Designing a minibinder against a GNAT superfamily N-acetyltransferase

The target is a GNAT superfamily N-acetyltransferase from Alphaproteobacteria.

Target sequence: MFDSLPPFPAPAAAPPARPPAGLTLRPASPADLPFFAQIHAETRAADIAPLPWPAAQKLAFLQEQFRLQHLHYVRAFAGADFWALGHAKRGALGRLYLDRSGPEWRIIDVLLASGAQGSGTGTALLRWIQAQAGKAGAKGVALSVETGNPRARALYHRLGFVDRVSLTGTHHAMFWRP

Starting binder sequence: MKKKSKLSIYIQMGVFFKKYIELRSQGKSTDEIIDVLEEMVKNGEDLDRSSLDFLKDFFFEFR

A model of the two together, with the target as the first chain:
């Protein structure tokens, strides 16, 4: 399934200054896709748990959702950074997709394995992105958060992101200005 | 809601998704598949628009 997906765009620029202590970033590769798909499925399982579908159908749904997401990301954000996120001691943690190609940066996606959630990793990564955007003179950092994810939206508010007009009913558009 | 719809929204989503995968396996594009699903709503008495829209929101949220 994942062998037929298009590859990630070539890295547009060197990674920014060192991420928070213990974290690593490297260009994502096709070899990372099975792991990202696994995290995606684990993260989304609760969203479809109430559906009266066989387990095989639920898994197929999550795998196809991941495939379509990958196609969308590489097509819509060809100039973005697609990084595999790791930890020096724990190994692979997930991914960070960040578009720095324009004056306004965009967090396309942050996906963390369940073992990394609740440890402050996401917050540390977001604060680091904000610091890098400020150092680079970016106009700000944009993101979209699903309406079904109020915890993430609350975190973004605490970090100084504010709501913007959303183009969809499924997401809140948010923006942070340095 | 349509008076004739008897299937729950979640069962209807399953019907749409199974058709989606069938057409995908035949090499159909996503746009072509959506057109077929839309025709199923128009022609099917057990399927309604709200269920297709709910699947789309769940399935295609990042498109």
């Amino acid at each position: 399934m994942f062998d037929s997906l298009p590859p990630f765009p070539a890295p547009a620029a060197a990674p920014p200054a060192r991420p928070p202590a213990g974290l690593t970033l490297r260009p994502a590769s096709p070899a990372d896709l099975p792991f990202f798909a696994q995290i995606h499925a684990e993260t989304r399982a609760a969203d479809i748990a109430p559906l009266p579908w066989p387990a095989a159908q639920k898994l197929a749904f999550l795998q196809e959702q991941f495939r379509l997401q990958h196609l969308h990301y590489v097509r819509a954000f060809a100039g973005a950074d697609f990084w595999a996120l790791g930890h020096a001691k724990r190994g692979a943690l997930g991914r960070l997709y960040l578009d720095r190609s324009g004056p306004e940066w965009r967090i396309i996606d942050v996906l963390l394995a369940s073992g990394a959630q609740g440890s402050g990793t996401g917050t540390a990564l977001l604060r680091w992105i904000q610091a890098q955007a400020g150092k680079a003179g970016a106009k700000g950092v944009a993101l979209s958060v699903e309406t079904g994810n109020p915890r993430a939206r609350a975190l973004y508010h605490r970090l100084g992101f504010v709501d913007r007009v959303s183009l969809t009913g499924t997401h809140h558009a948010m923006f942070w200005r340095p | 809601m349509k008076k004739k719809s008897k299937l729950s929204i979640y069962i209807q989503m399953g019907v749409f998704f199974k058709k989606y995968i069938e057409l995908r396996s035949q090499g159909k594009s996503t746009d072509e598949i959506i057109d077929v699903l839309e025709e199923m709503v128009k022609n099917g008495e057990d399927l309604d628009r709200s269920s297709l829209d709910f699947l789309k929101d769940f399935f295609f949220e990042f498109r």

All structures and binding outcomes described here are computed predictions, not measurements.

1. The starting binder is the first baseline, the design to beat. Its Phe58, in helix 3, rests against target Asp47, Ile48 and Phe61 and makes a backbone hydrogen bond to Gln65. What happens on changing phenylalanine 58 to proline? Prediction: The substitution is harmful and is dropped. No reliable pose emerges, so there are no new contacts to read. Proline lacks a backbone amide hydrogen and may distort the helix.

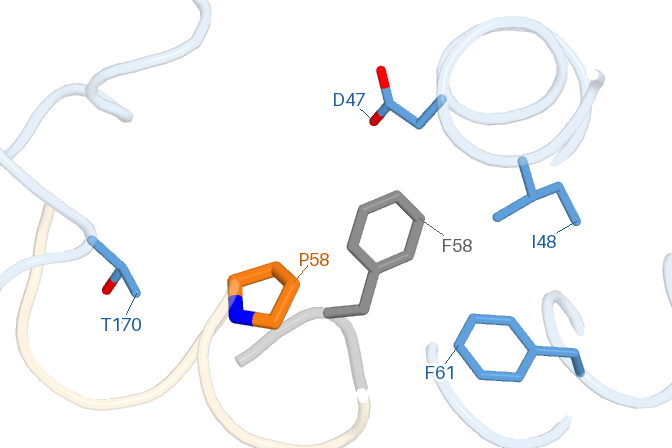
Phenylalanine 58 (old side chain, gray) to proline (new, orange), overlaid on the earlier pose, with target Asp47, Ile48 and Phe61 in blue. In every panel, a dashed line is a polar contact in that particular model; the text counts only contacts that most of the models share.

2. Binder Phe62, in the loop after helix 3, lies against target Leu68, Gln69 and His72. How does changing phenylalanine 62 to methionine fare? Prediction: The variant comes out behind, and Phe62 stays. The binder cannot be placed with confidence. Methionine is also hydrophobic, but its flexible chain may be a poor replacement for a flat, rigid ring.

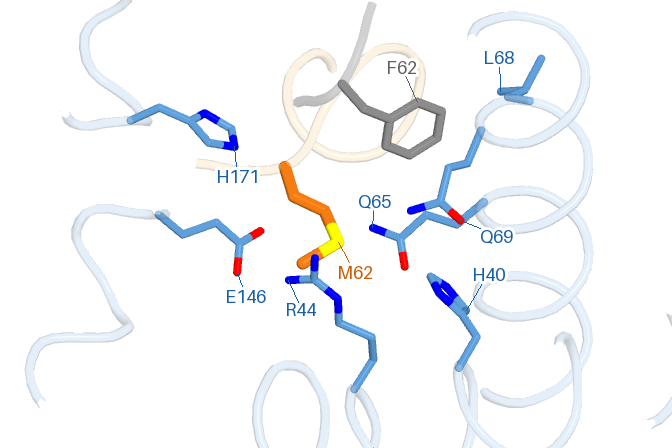
Phenylalanine 62 to methionine, overlaid on the earlier pose, with target residues including Leu68, Gln69 and His171.

3. Binder Glu61, in the same loop, forms a salt bridge with target Arg44 and sits near target Glu146. What follows from changing glutamate 61 to serine? Prediction: This is helpful and gives a new baseline. Ser61 hydrogen-bonds to Arg44 and makes a backbone hydrogen bond to target His171. A neutral hydroxyl probably preserves the link to Arg44 while removing repulsion from Glu146.

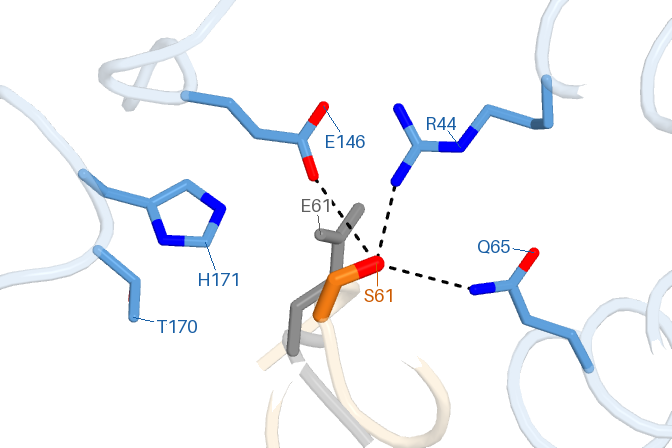
Glutamate 61 to serine, with target Arg44, Gln65, Glu146, Thr170 and His171.

4. Binder Met13, in helix 1, leans on target Leu51. What does changing methionine 13 to alanine do? Prediction: The variant comes out ahead and becomes the baseline. Ala13 only grazes target Trp53, but binder Leu7 now meets target Pro52, and binder Phe54 and Phe58 reach Leu51. The smaller residue may let its neighbours settle against this target loop.

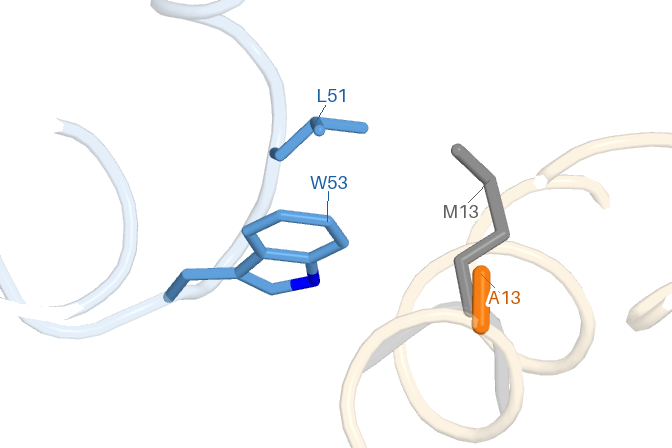
Methionine 13 to alanine, with target Leu51 and Trp53.

5. Arg63, the binder's last residue, lightly brushes target His72 and His171. What is the effect of changing arginine 63 to aspartate? Prediction: It is very harmful, so Arg63 stays. Asp63 forms a salt bridge with target Arg106, a backbone hydrogen bond to His72, and a hydrogen bond and close contact with target Ser144. Meanwhile, binder Phe58 loses target Leu51. The new bonds may pull the binder away from a better fit.

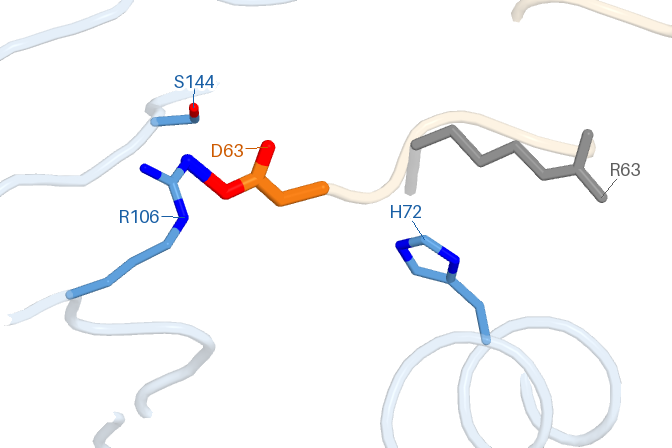
Arginine 63 to aspartate, with target His72, Arg106 and Ser144.

6. Binder Arg24, in helix 1, forms a salt bridge with target Glu64, close to the positive charge of target Arg67. Does changing arginine 24 to lysine matter? Prediction: The substitution is harmless but brings no gain, and the baseline stands. Lys24 lies against both residues and keeps the salt bridge. With the charge unchanged, attraction and repulsion probably balance much as before.

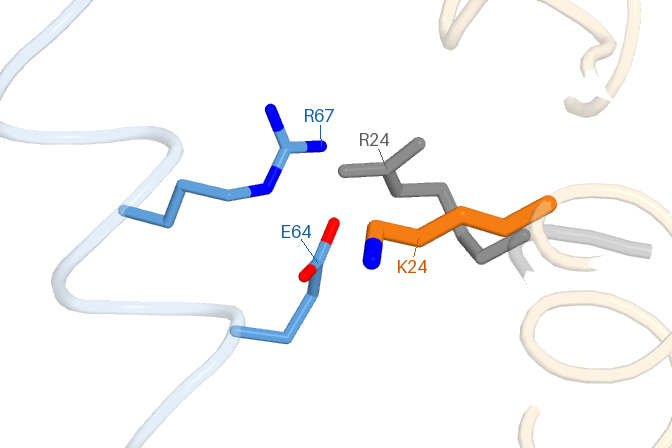
Arginine 24 to lysine, with target Glu64 and Arg67.

7. Binder Phe17, in helix 1, sits among target Trp53, Gln57, Ala60 and Phe61. How does the design respond to changing phenylalanine 17 to serine? Prediction: It comes out far behind, and Phe17 is retained. Ser17 touches only Trp53. Binder Ile21 gains contact with Ala60, but binder Lys18 loses Gln57, and binder Ser61 loses its backbone bond to target His171. A small polar group likely leaves this largely hydrophobic patch unfilled.

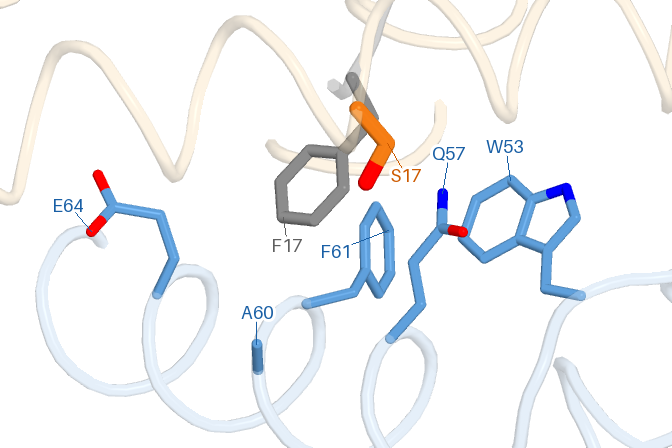
Phenylalanine 17 to serine, with target Trp53, Gln57, Ala60, Phe61 and Glu64.

8. Binder Gly14, in helix 1, makes a backbone hydrogen bond to target Gln57. What comes of changing glycine 14 to alanine? Prediction: The substitution is very harmful and is discarded. Ala14 presses on target Trp53, the bond to Gln57 disappears, and binder Phe58 leaves target Leu51. Alanine usually stabilizes a helix, but here even a methyl group may prevent a close approach.

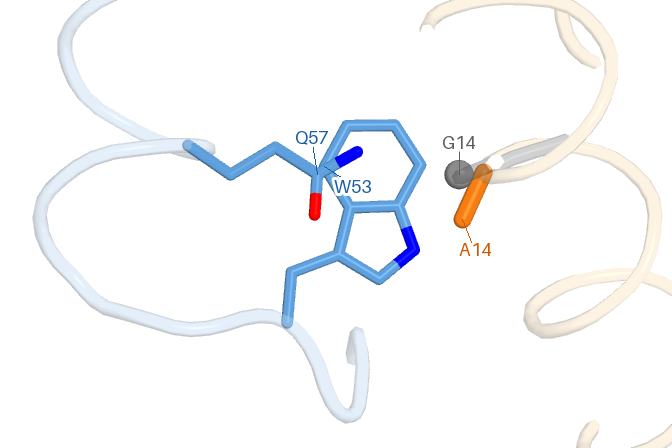
Glycine 14 to alanine, with target Trp53 and Gln57.

9. Binder Tyr10, in helix 1, covers target Leu51 and Pro52 and makes a backbone hydrogen bond to Trp53. Where does changing tyrosine 10 to arginine leave the design? Prediction: It comes out behind, so Tyr10 stays. Arg10 keeps the same contacts, which therefore do not explain the result. An aromatic ring may suit this nonpolar surface better than a flexible, charged chain.

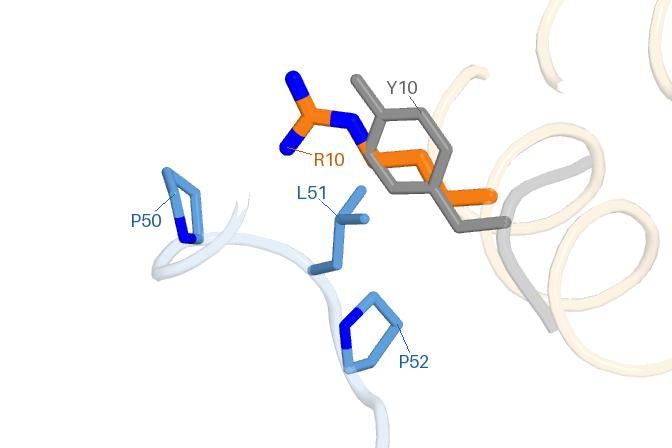
Tyrosine 10 to arginine, with target Pro50, Leu51 and Pro52.

10. Binder Ile21, in helix 1, has no lasting contact with the target. What happens on changing isoleucine 21 to methionine? Prediction: The substitution is helpful and joins the baseline. Met21 rests against target Glu64. Its longer, unbranched chain probably reaches the carbon portion of that glutamate, since even charged residues offer some nonpolar surface.

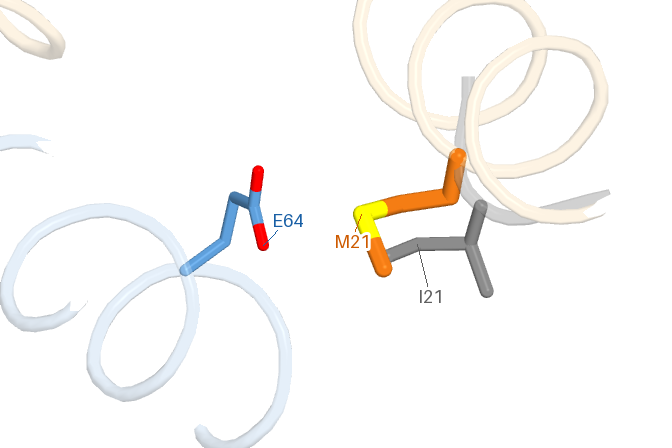
Isoleucine 21 to methionine, with target Glu64.

11. Binder Ala13 grazes target Trp53, while binder Phe59, in helix 3, contacts target Phe61, Glu64, Gln65 and Leu68, with a backbone hydrogen bond to Gln65. What if we change both alanine 13 to methionine and phenylalanine 59 to leucine? Prediction: The pair is harmless, about level with the baseline, and is not kept. Met13 also only grazes Trp53, and Leu59 keeps the same neighbours without the hydrogen bond. Binder Phe17 gains Glu64, while binder Leu7, Phe54 and Phe58 lose target Pro52, Leu51 and Asp47, respectively. The substitutions may offset each other, but their effects cannot be separated.

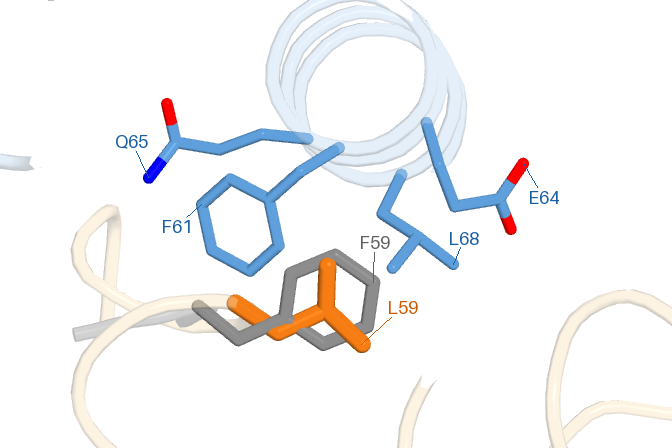
Phenylalanine 59 to leucine, with target Phe61, Glu64, Gln65 and Leu68.

12. In the current baseline, binder Arg63 lies against target His72 and makes a backbone hydrogen bond to His171. How does arginine 63 to aspartate fare in this setting? Prediction: It again comes out far behind and is dropped. Asp63 merely skims target Tyr73, Ile108, Asp109, Ser144, Glu146 and His171. Binder Phe58 loses target Leu51, and binder Phe59 and Ser61 lose hydrogen bonds to target Gln65. Both aspartate variants give up the contact between Phe58 and Leu51, suggesting that this change to the tail unsettles helix 3.

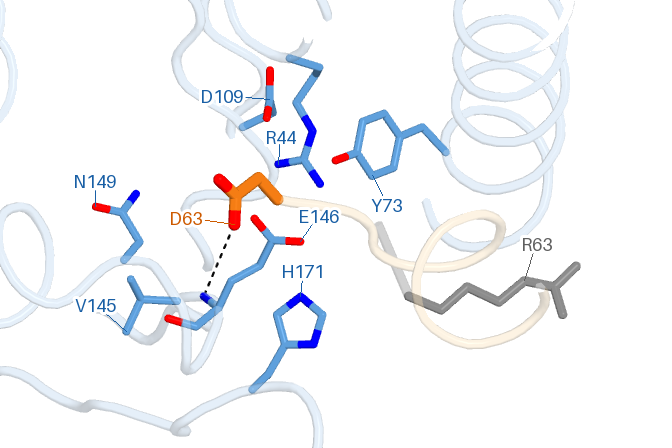
Arginine 63 to aspartate, with the old binder overlaid on the new pose and target residues including Tyr73, Asp109, Glu146 and His171.

13. Binder Gln26, in helix 1, makes no consistent target contact. What does changing glutamine 26 to lysine do? Prediction: It is harmless, with no advantage, and is not adopted. Lys26 also stays clear of the target, so its charge probably has little to act on.

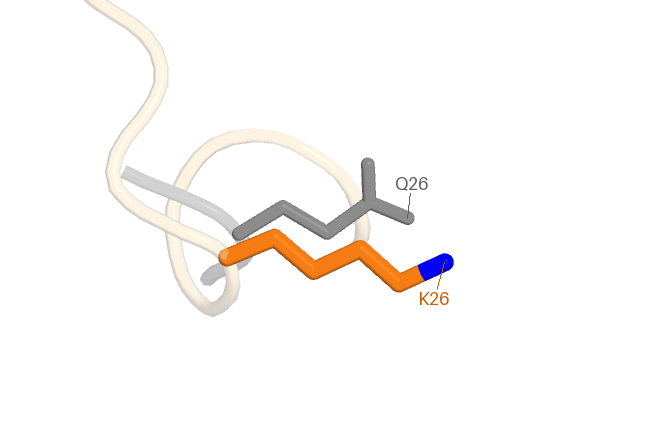
Glutamine 26 to lysine, with no target residue near enough to draw.

14. Binder Glu39 sits in helix 2, off the interface. Does changing glutamate 39 to glutamine shift the outcome? Prediction: The variant comes out about level, leaving the baseline as it is. Gln39 finds no target partner either, suggesting that this negative charge matters little to predicted binding.

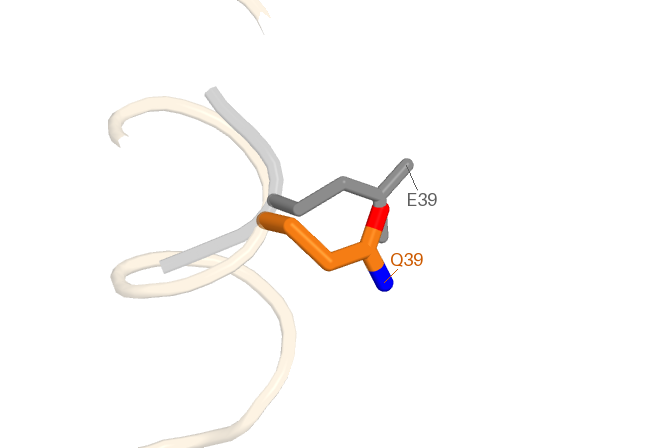
Glutamate 39 to glutamine, with no target residue within drawing range.

15. Binder Ile34, also in helix 2, has no regular partner on the target. What follows from changing isoleucine 34 to leucine? Prediction: The substitution is harmless but no improvement, so Ile34 remains. Leu34 does not engage the target, and its similar size and hydrophobicity likely preserve the fold.

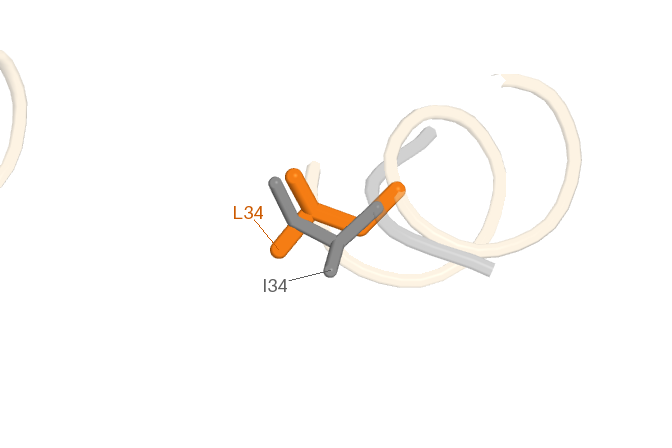
Isoleucine 34 to leucine, with no target residue close enough to show.

16. Binder Phe58 touches target Asp47, Ile48, Leu51 and Phe61, and binder Phe59 touches target Phe61, Glu64, Gln65 and Leu68. Both make backbone hydrogen bonds to Gln65. What results from changing phenylalanine 58 to leucine together with phenylalanine 59 to leucine? Prediction: The pair comes out ahead and is kept. Leu58 retains Ile48, Phe61 and its backbone bond, while Leu59 retains Phe61, Gln65 and Leu68 but loses its bond. Binder Phe17 gains Glu64. The smaller hydrophobic side chains may fit more comfortably around Phe61, though neither substitution can be credited alone.

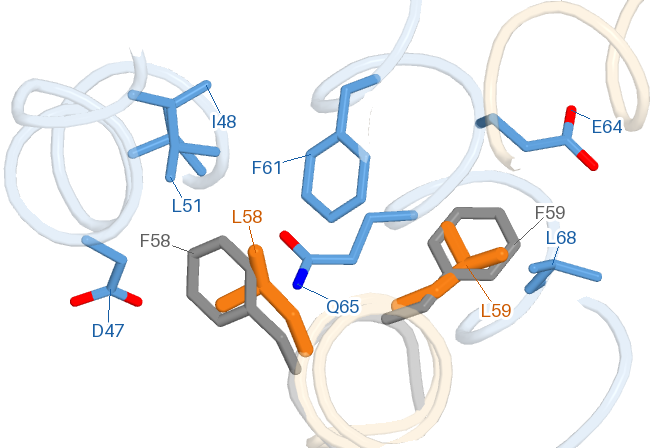
Phenylalanines 58 and 59 to leucine, with target residues including Ile48, Phe61, Gln65 and Leu68.

The best design is that of trial 16, which comes out far ahead of the start in the prediction and has a confidently modelled interface. It carries methionine 13 to alanine, isoleucine 21 to methionine, phenylalanines 58 and 59 to leucine, and glutamate 61 to serine.

Final binder sequence: MKKKSKLSIYIQAGVFFKKYMELRSQGKSTDEIIDVLEEMVKNGEDLDRSSLDFLKDLLFSFR

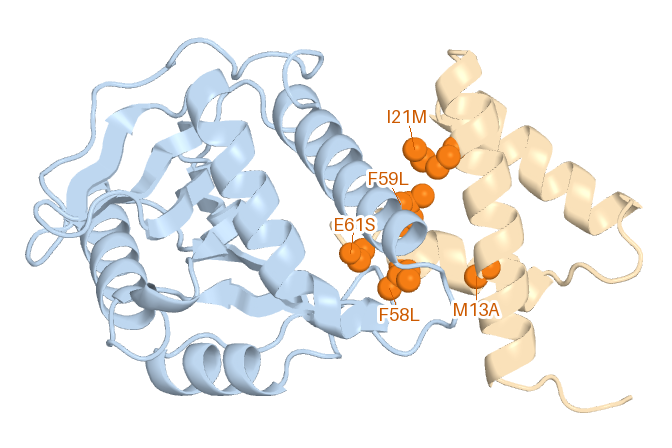
The final complex, with the target pale blue, the binder pale orange and side chains that differ from the start as orange spheres.

Against this target, the predictions favor two closely fitted helices with largely hydrophobic contact faces. In binder helix 1, they favor aromatic Tyr10 over target Leu51 and Pro52, tiny Gly14 beside target Gln57, and bulky Phe17 against target Trp53 and Phe61. A small residue suits position 13, although methionine is tolerated alongside Leu59. Target Glu64 is met by the binder's long Met21, hydrogen-bonding Tyr20 and a positive charge at 24, either arginine or lysine.

In helix 3, the predictions favor paired leucines at 58 and 59, which join binder Leu55 around target Phe61, flanked by binder Phe54 on target Leu51 and binder Phe60 on target Leu68. In the tail, they favor neutral, polar Ser61 near target Arg44, aromatic Phe62 against target Leu68 and His72, and arginine at 63.

The substitutions to avoid, all predicted to be harmful, are above all alanine at 14, serine at 17 and aspartate at 63, followed by arginine at 10, proline at 58 and methionine at 62. Those tried off the interface, at 26, 34 and 39, are predicted to be harmless but offer no gain.